Scientist: The target is the MutT protein from Schleiferiaceae: MGKRFSIRVYAIIDLDSANHILATREFYKGVEMVKFPGGGMQWGEGIFDALHRELSEELGLELYDAEQFYVYEKPIISVFDPEISVIPIYYRVYPKQSFEIRNNEILQLLPLSVSESSINLLTFENDRQAMLYYLKNFSKK

The starting design is an 81-residue minibinder: NMSAEEQIDEYISIFRNSIRRMVERGFEDMDESLEEIIEIFKNLKKYFGEEEQEIFEEKILDLMEEFEEYFSEEFYEEVRQ

Here is the predicted structure of the unmutated complex.
Amino acid sequence: MGKRFSIRVYAIIDLDSANHILATREFYKGVEMVKFPGGGMQWGEGIFDALHRELSEELGLELYDAEQFYVYEKPIISVFDPEISVIPIYYRVYPKQSFEIRNNEILQLLPLSVSESSINLLTFENDRQAMLYYLKNFSKK
Amino acid sequence: NMSAEEQIDEYISIFRNSIRRMVERGFEDMDESLEEIIEIFKNLKKYFGEEEQEIFEEKILDLMEEFEEYFSEEFYEEVRQ
């Protein structure tokens, strides 16, 4: 059993022309969290392959435009497995279809307004910093 | 360049936010969820040195006191093991 890295790919999904974005409320191993949808890159996947698989598996979202926009650069050790060092990579995602919960760990789809008031609703610092970067660079002014 | 104490503080923040949300919603399986959080704590602390383990334990006990009506004495005994 060895220490390893996990590349995690997350989506900030636009819901209505930069007025709201999607977070999920999830429950895992006793921990309730509000986070952006996504997950770990598997062996042999490219970064976009991982994004596509996670959006399909979690939301049934397969038709969209996407742009990578942020990498969280500070160290993270997974709360659920301290042998995993996490590297989060973020995409802006623009759906071209409806979608729905397809993952039993997701309790609720949670629209967040694209504003500073939404940042403290996010459980993880990497999501909060990605949201802050998103606000500064891609929100309506 | 996160220090051990900074990492411990992040774990505590994650636990605090989760407990707060569960309390606000009236979570039905609260004891079960709190037991899982304590098990996560016990697993995490093994990866720190002795001084950091004591700091982590103190911060968990402080967190539990923040939500004292939800933590029976059995939880405190479990943390001190």
């Amino acid at each position: 059993m060895g220490k390893r890295f996990s590349i995690r790919v997350y989506a900030i999904i636009d819901l209505d022309s930069a007025n709201h974005i999607l977070a999920t409320r999830e429950f895992y191993k006793g921990v309730e969290m509000v986070k952006f949808p996504g997950g770990g890159m598997q062996w042999g996947e490219g970064i976009f392959d991982a994004l596509h698989r996670e959006l399909s598996e979690e939301l049934g979202l397969e038709l969209y435009d996407a742009e990578q926009f942020y990498v969280y650069e500070k160290p993270i050790i997974s709360v659920f497995d301290p042998e995993i060092s996490v590297i989060p990579i973020y995409y802006r995602v623009y759906p071209k279809q409806s979608f729905e919960i397809r993952n039993n760990e997701i309790l609720q789809l949670l629209p967040l307004s694209v504003s500073e008031s939404s940042i403290n609703l996010l459980t993880f610092e990497n999501d909060r910093q990605a949201m802050l970067y998103y606000l500064k660079n891609f929100s309506k002014k | 360049n996160m220090s051990a104490e900074e990492q411990i503080d992040e774990y505590i923040s994650i636990f605090r936010n989760s407990i707060r949300r569960m309390v606000e919603r009236g979570f039905e399986d609260m004891d079960e969820s709190l037991e899982e959080i304590i098990e996560i704590f016990k697993n995490l602390k093994k990866y720190f040195g002795e001084e950091e383990q004591e700091i982590f334990e103190e911060k968990i006990l402080d967190l539990m006191e923040e939500f004292e009506e939800y933590f029976s004495e059995e939880f405190y005994e479990e943390v001190r093991q």

How does it sit?

Colleague: All structures and outcomes here are computed predictions, with no experimental measurement behind them. Two binder helices lie across the target's K29–E32 stretch and I77–P82 loop, and the first also reaches target T123 and F124.

Scientist: With that as the reference, how do M2I and Q7F together affect the bound state?

Colleague: They are predicted to destabilise it greatly. In helix 1, M2 rests on target P75 and Q7 on target I77. The variant has no reliable pose. Branching or bulk may fit poorly here, but neither substitution can be blamed alone.

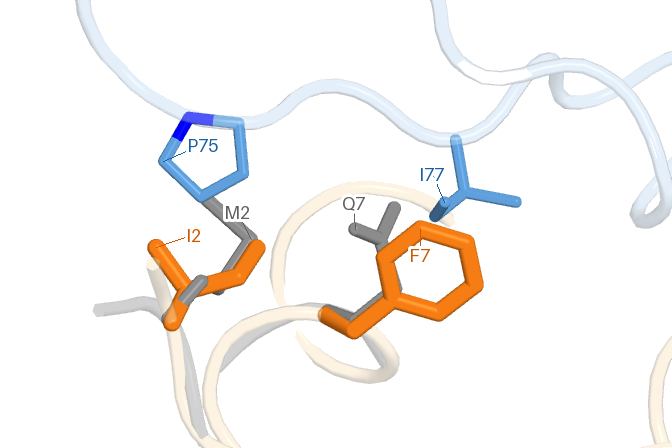
M2I and Q7F overlaid on the earlier pose near target P75 and I77, with old side chains gray, new ones orange and target residues blue. Only one of the repeated predictions is pictured each time, with dashes for its possible hydrogen bonds; the text follows the consensus of the predictions, so the two can differ.

Scientist: Is the effect of N17Q with E36F on affinity positive, negative or null?

Colleague: Strongly negative, in the prediction. N17 only grazes target T123, while helix 2's E36 lies against target K29 and G30, hydrogen-bonding to the G30 backbone. Phenylalanine cannot make that bond, although N17Q may also contribute. No dependable pose emerges.

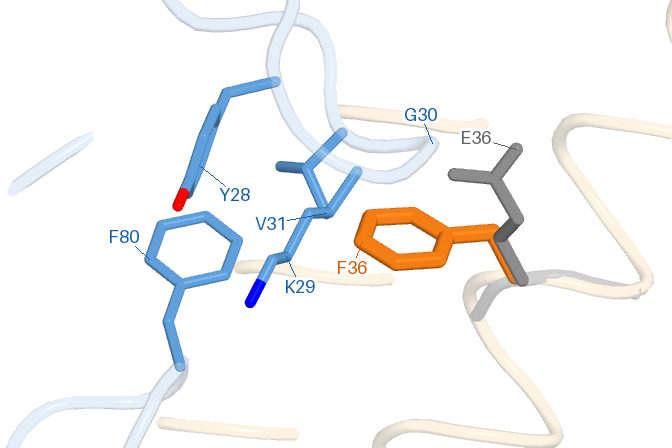
E36F overlaid on the earlier pose near target K29 and G30.

Scientist: Would you expect S18N to help the binder engage?

Colleague: No, it should hinder engagement severely. Helix 1's S18 nestles against target V31 and E32 and hydrogen-bonds to the E32 backbone. Asparagine is polar too, but perhaps too large, and the pose becomes uncertain.

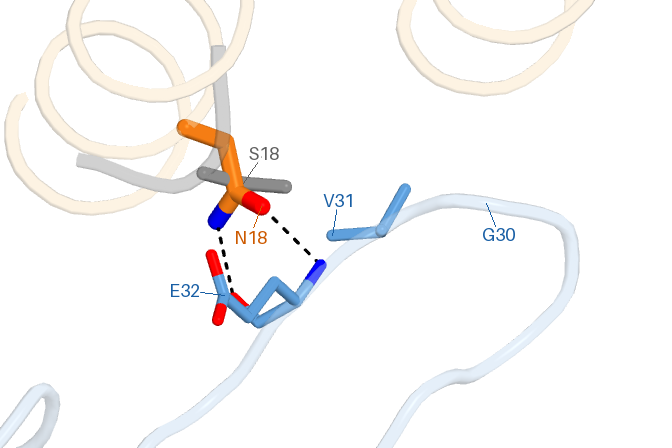
S18N beside target G30, V31 and E32.

Scientist: Is Q7W with M22K a downgrade?

Colleague: Yes, a large predicted downgrade, without a trustworthy pose. Tryptophan adds bulk by target I77, and lysine puts a charge where M22 brushes target F27, G30 and E32. Either could be responsible.

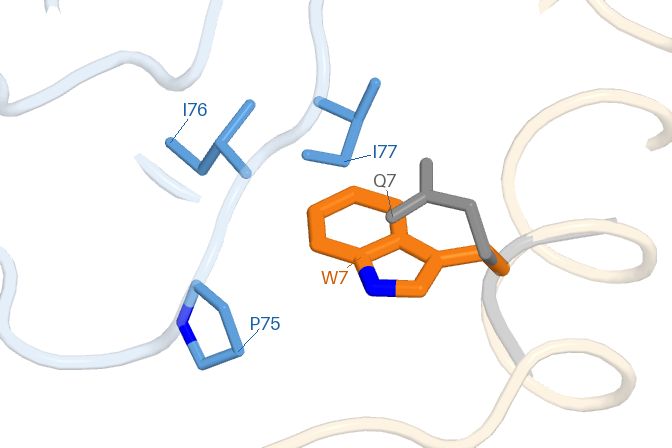
Q7W overlaid on the earlier pose near target P75 and I77.

Scientist: Is the R25K design worse at binding than the reference?

Colleague: Yes, it is predicted to be worse. Binder R25, in helix 1, forms a salt bridge with target E32 despite the target's own R25 nearby. Lysine keeps the charge but yields no clear pose, suggesting that arginine's reach or forked tip matters.

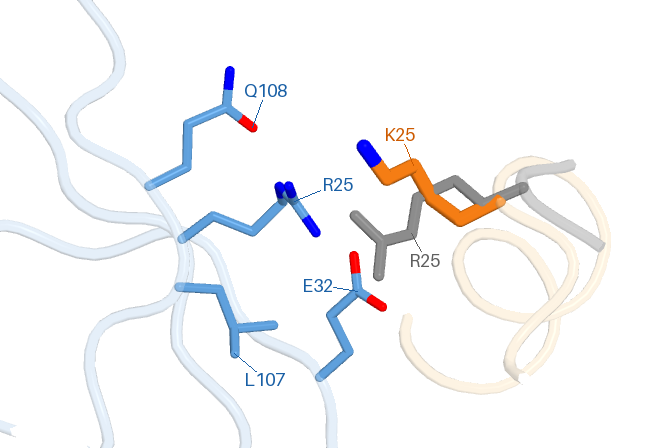
Binder R25K overlaid on the earlier pose near target R25 and E32.

Scientist: What does S33T do to the bound state?

Colleague: The model has it heavily destabilised. S33, in helix 2, sits against target G30. Threonine adds a methyl branch close to the backbone, which may be awkward there, and the binder finds no convincing placement.

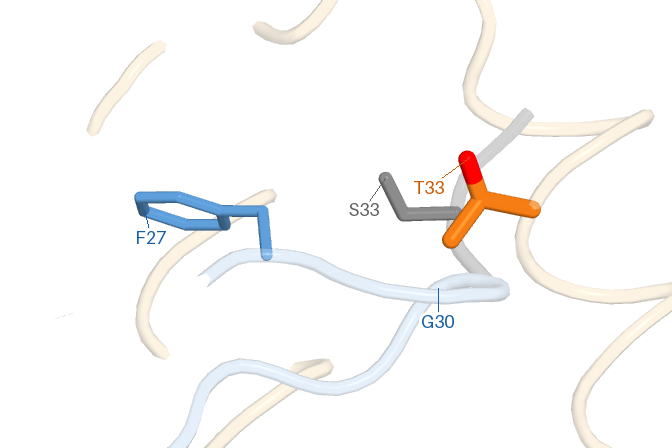
S33T beside target F27 and G30.

Scientist: Which way does S18M move affinity?

Colleague: Sharply down, by prediction. Methionine is longer than serine and lacks the hydroxyl that can bond to the target's E32 backbone. The pose is again unresolved.

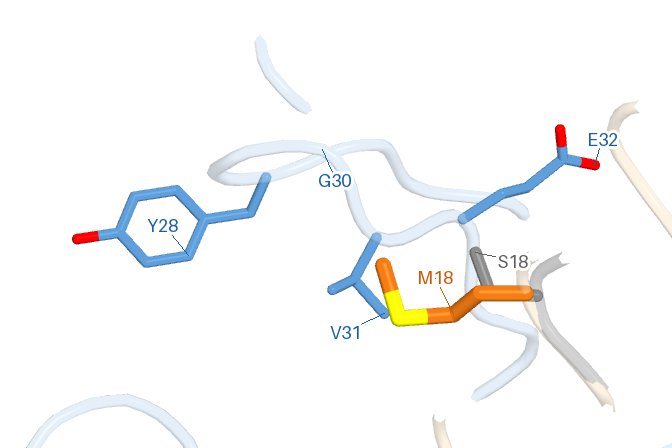
S18M overlaid on the earlier pose near target V31 and E32.

Scientist: Should S18R help engagement?

Colleague: No, it should hinder it badly. Arginine could in principle pair with target E32, yet no credible pose results. Amide, hydrophobic and charged replacements all fare poorly, so I infer that this position needs to stay small.

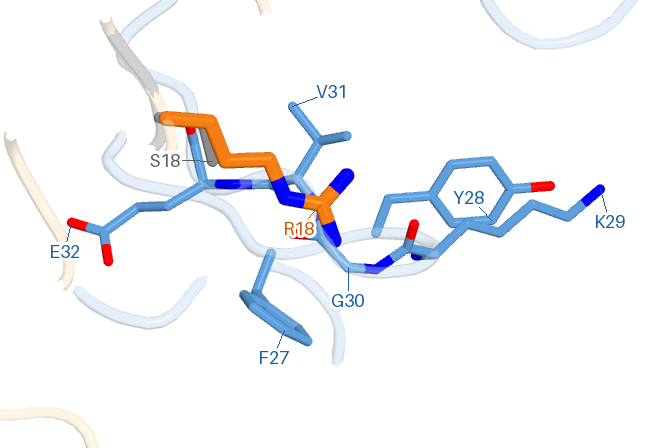
S18R overlaid on the earlier pose near target G30, V31 and E32.

Scientist: Should Y11V be considered a downgrade?

Colleague: Yes, a steep one in the model. Y11 extends from helix 1 onto target V79. Valine may be too short to cover it and is less suited to helices, and the placement becomes doubtful.

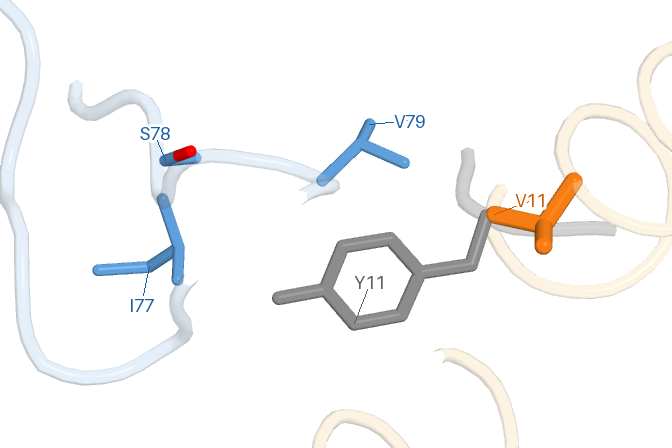
Y11V beside target I77, S78 and V79.

Scientist: Does Y47K bind worse than the reference?

Colleague: Yes, predicted binding is weaker. Helix 2's Y47 lies against target P82 and E83, hydrogen-bonding to E83. Lysine might complement that acid, but gives no firm pose. The ring's broad surface may matter more.

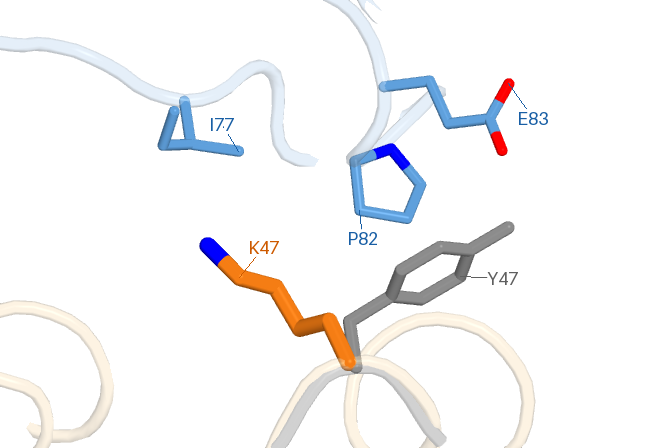
Y47K overlaid on the earlier pose near target P82 and E83.

Scientist: How would you characterise the bound state with I40G and N43S?

Colleague: Greatly destabilised, as computed, with no settled pose. In helix 2, I40 contacts target K29 and F80, while N43 skims target P82. Glycine removes packing and loosens helices, making it the likelier culprit, though the pair isn't separated.

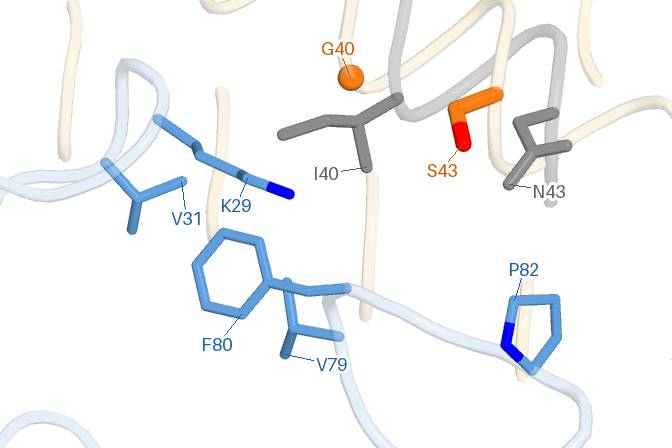
I40G and N43S beside target K29, F80 and P82.

Scientist: Is the effect of F27M with E36N on affinity positive or negative?

Colleague: Positive, in the prediction, so this becomes the reference. In the binder's loop, M27 keeps the contact with target F27. N36 still touches target G30 but gives up the backbone hydrogen bond and the K29 contact, and S18 loses its packing on target V31. These contacts don't explain the gain, and neither substitution gets sole credit.

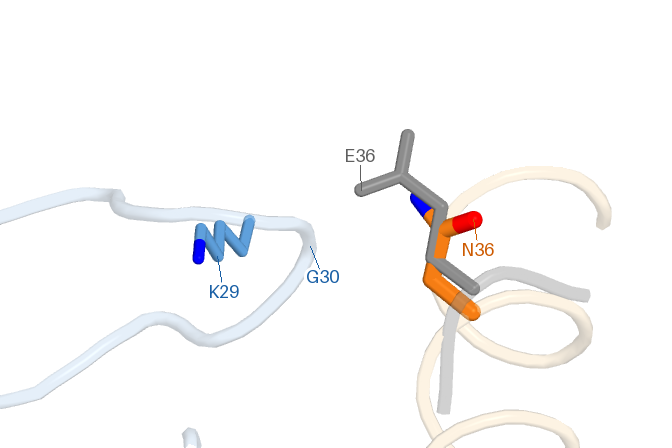
E36N beside target K29 and G30.

Scientist: Would you expect S3E to help?

Colleague: Yes, it should help, and it is carried forward. Neither residue at position 3 steadily touches the target, but helix 1's contacts shift. E10 gains a salt bridge to target R128, I14 meets target T123, and S18 regains target V31. Meanwhile M2 leaves target P75, F15 leaves target V79, and Y11 loses a hydrogen bond to the target's I77 backbone. Glutamate often stabilises the start of a helix, so an indirect effect is plausible.

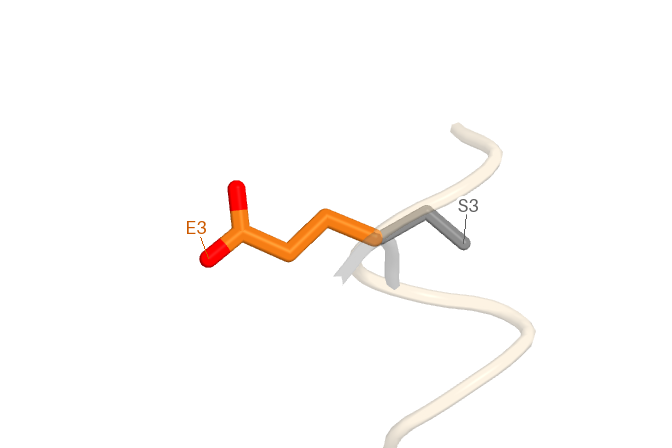
S3E with the old binder overlaid on the new pose, and no target residue near enough to draw.

Scientist: Is I14L with F15M a downgrade from that reference?

Colleague: Yes, a major predicted downgrade. I14 rests on target T123 and F124, whereas L14 contacts target V31 and V79 instead. Position 15 loses its faint touch on target V31, and E10's salt bridge disappears. Together the substitutions seem to unseat helix 1 from the target's T123–R128 patch.

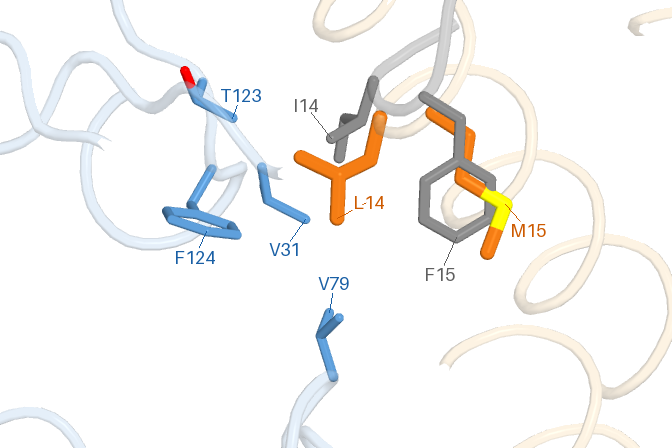
I14L and F15M among target V31, V79, T123 and F124.

Scientist: Is the S33N design a worse binder?

Colleague: No, it is predicted to be better and becomes the reference. S33 only brushes target F27, K29 and G30 at this stage. N33 packs against F27 and G30 and hydrogen-bonds to the G30 backbone, while binder M22 also settles onto G30. Asparagine may offer reach without threonine's close-set branch, though threonine was tried in an earlier background.

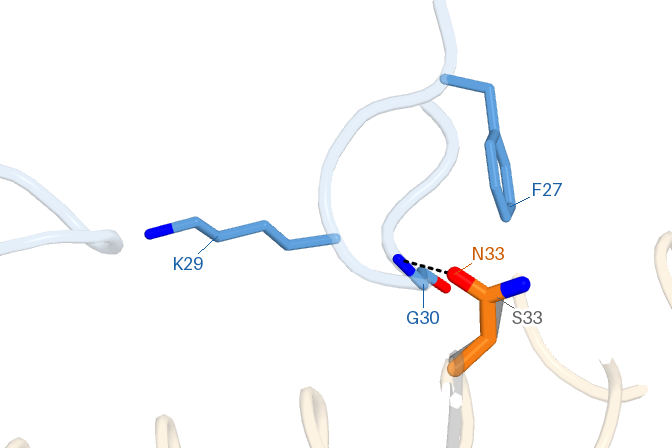
S33N beside target F27, K29 and G30.

Scientist: What is the impact of E10V with L44A on the bound state?

Colleague: A large predicted destabilisation. Valine forfeits the salt bridge to target R128. Helix 2's L44 covers target V79, whereas alanine merely grazes target P82, and Y47 loses its contact with target I77. Both helices give something up, so the blame can't be divided.

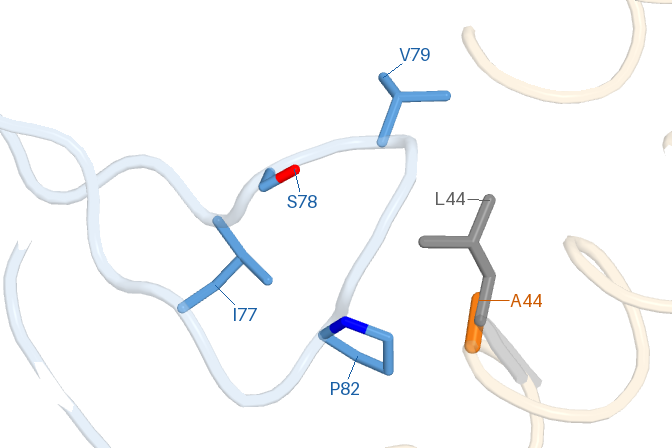
L44A beside target I77, V79 and P82.

Scientist: And the effect of I40L on affinity?

Colleague: Computed to be strongly negative. I40 spans target V79 and F80, but leucine keeps only F80. M22 leaves target G30 and Y47 leaves target I77. E10 and Y11 gain hydrogen bonds to the backbones of target E125 and I77, respectively, though E10 also nears E125's like charge. Isoleucine's shape seems to matter beyond its hydrophobicity.

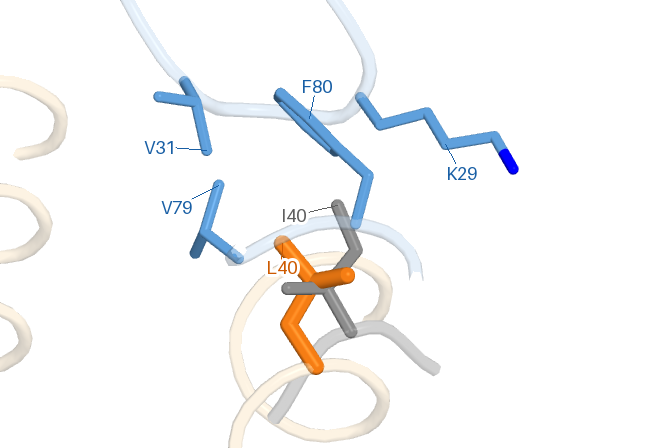
I40L beside target V79 and F80.

Scientist: Should F15L with Y47M aid engagement?

Colleague: No, they should hinder it. Position 15 still grazes target V31 and position 47 still rests on target I77, so the contacts don't explain the decline. Both substitutions remove an aromatic ring, which might cost packing surface.

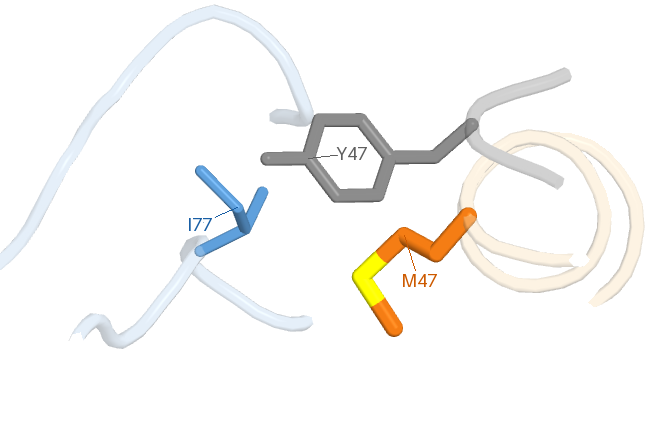
Y47M beside target I77.

Scientist: Does N36G count as a downgrade?

Colleague: Yes, a large one by prediction. N36 lies against target K29 in the current reference, and glycine scarcely reaches it. E10 gains a hydrogen bond to the target's E125 backbone and Y11 contacts target V79, but these apparently cannot offset lost packing and a possibly looser helix 2.

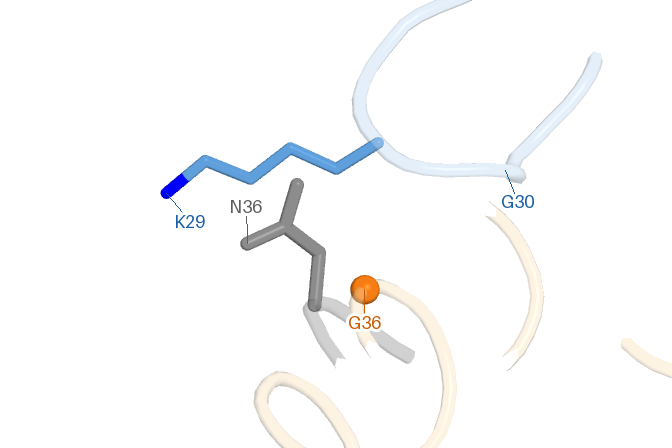
N36G beside target K29 and G30.

Scientist: Which design is best overall?

Colleague: The one carrying S3E, F27M, S33N and E36N: NMEAEEQIDEYISIFRNSIRRMVERGMEDMDENLENIIEIFKNLKKYFGEEEQEIFEEKILDLMEEFEEYFSEEFYEEVRQ

It is predicted to bind far better than the starting design, and its interface is modelled with confidence.

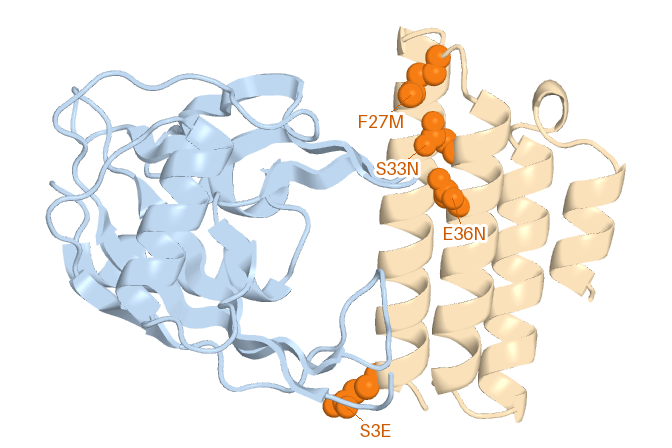
The final complex, with the target pale blue, the binder pale orange and substituted side chains as orange spheres.

Scientist: So what does this target want from a binder?

Colleague: The predictions favor polar partners for the exposed backbone at target G30 and E32: asparagine at binder position 33 and a small serine at 18. Binder arginines 21 and 25 pair with target E32, and E10 with target R128. Methionines 22 and 27 cover target F27, N36 meets target K29, and I14 rests on target T123. The target's I77–P82 loop favors well-shaped hydrophobic cover from binder I40, L44 and Y47. Away from the interface, glutamate is preferred at 3.

On the binder, the predictions argue against enlarging 18, shrinking 11, threonine at 33, lysine at 25 or 47, and glycine in helix 2's contact face. Even swapping isoleucine for leucine at 40 is expected to be costly.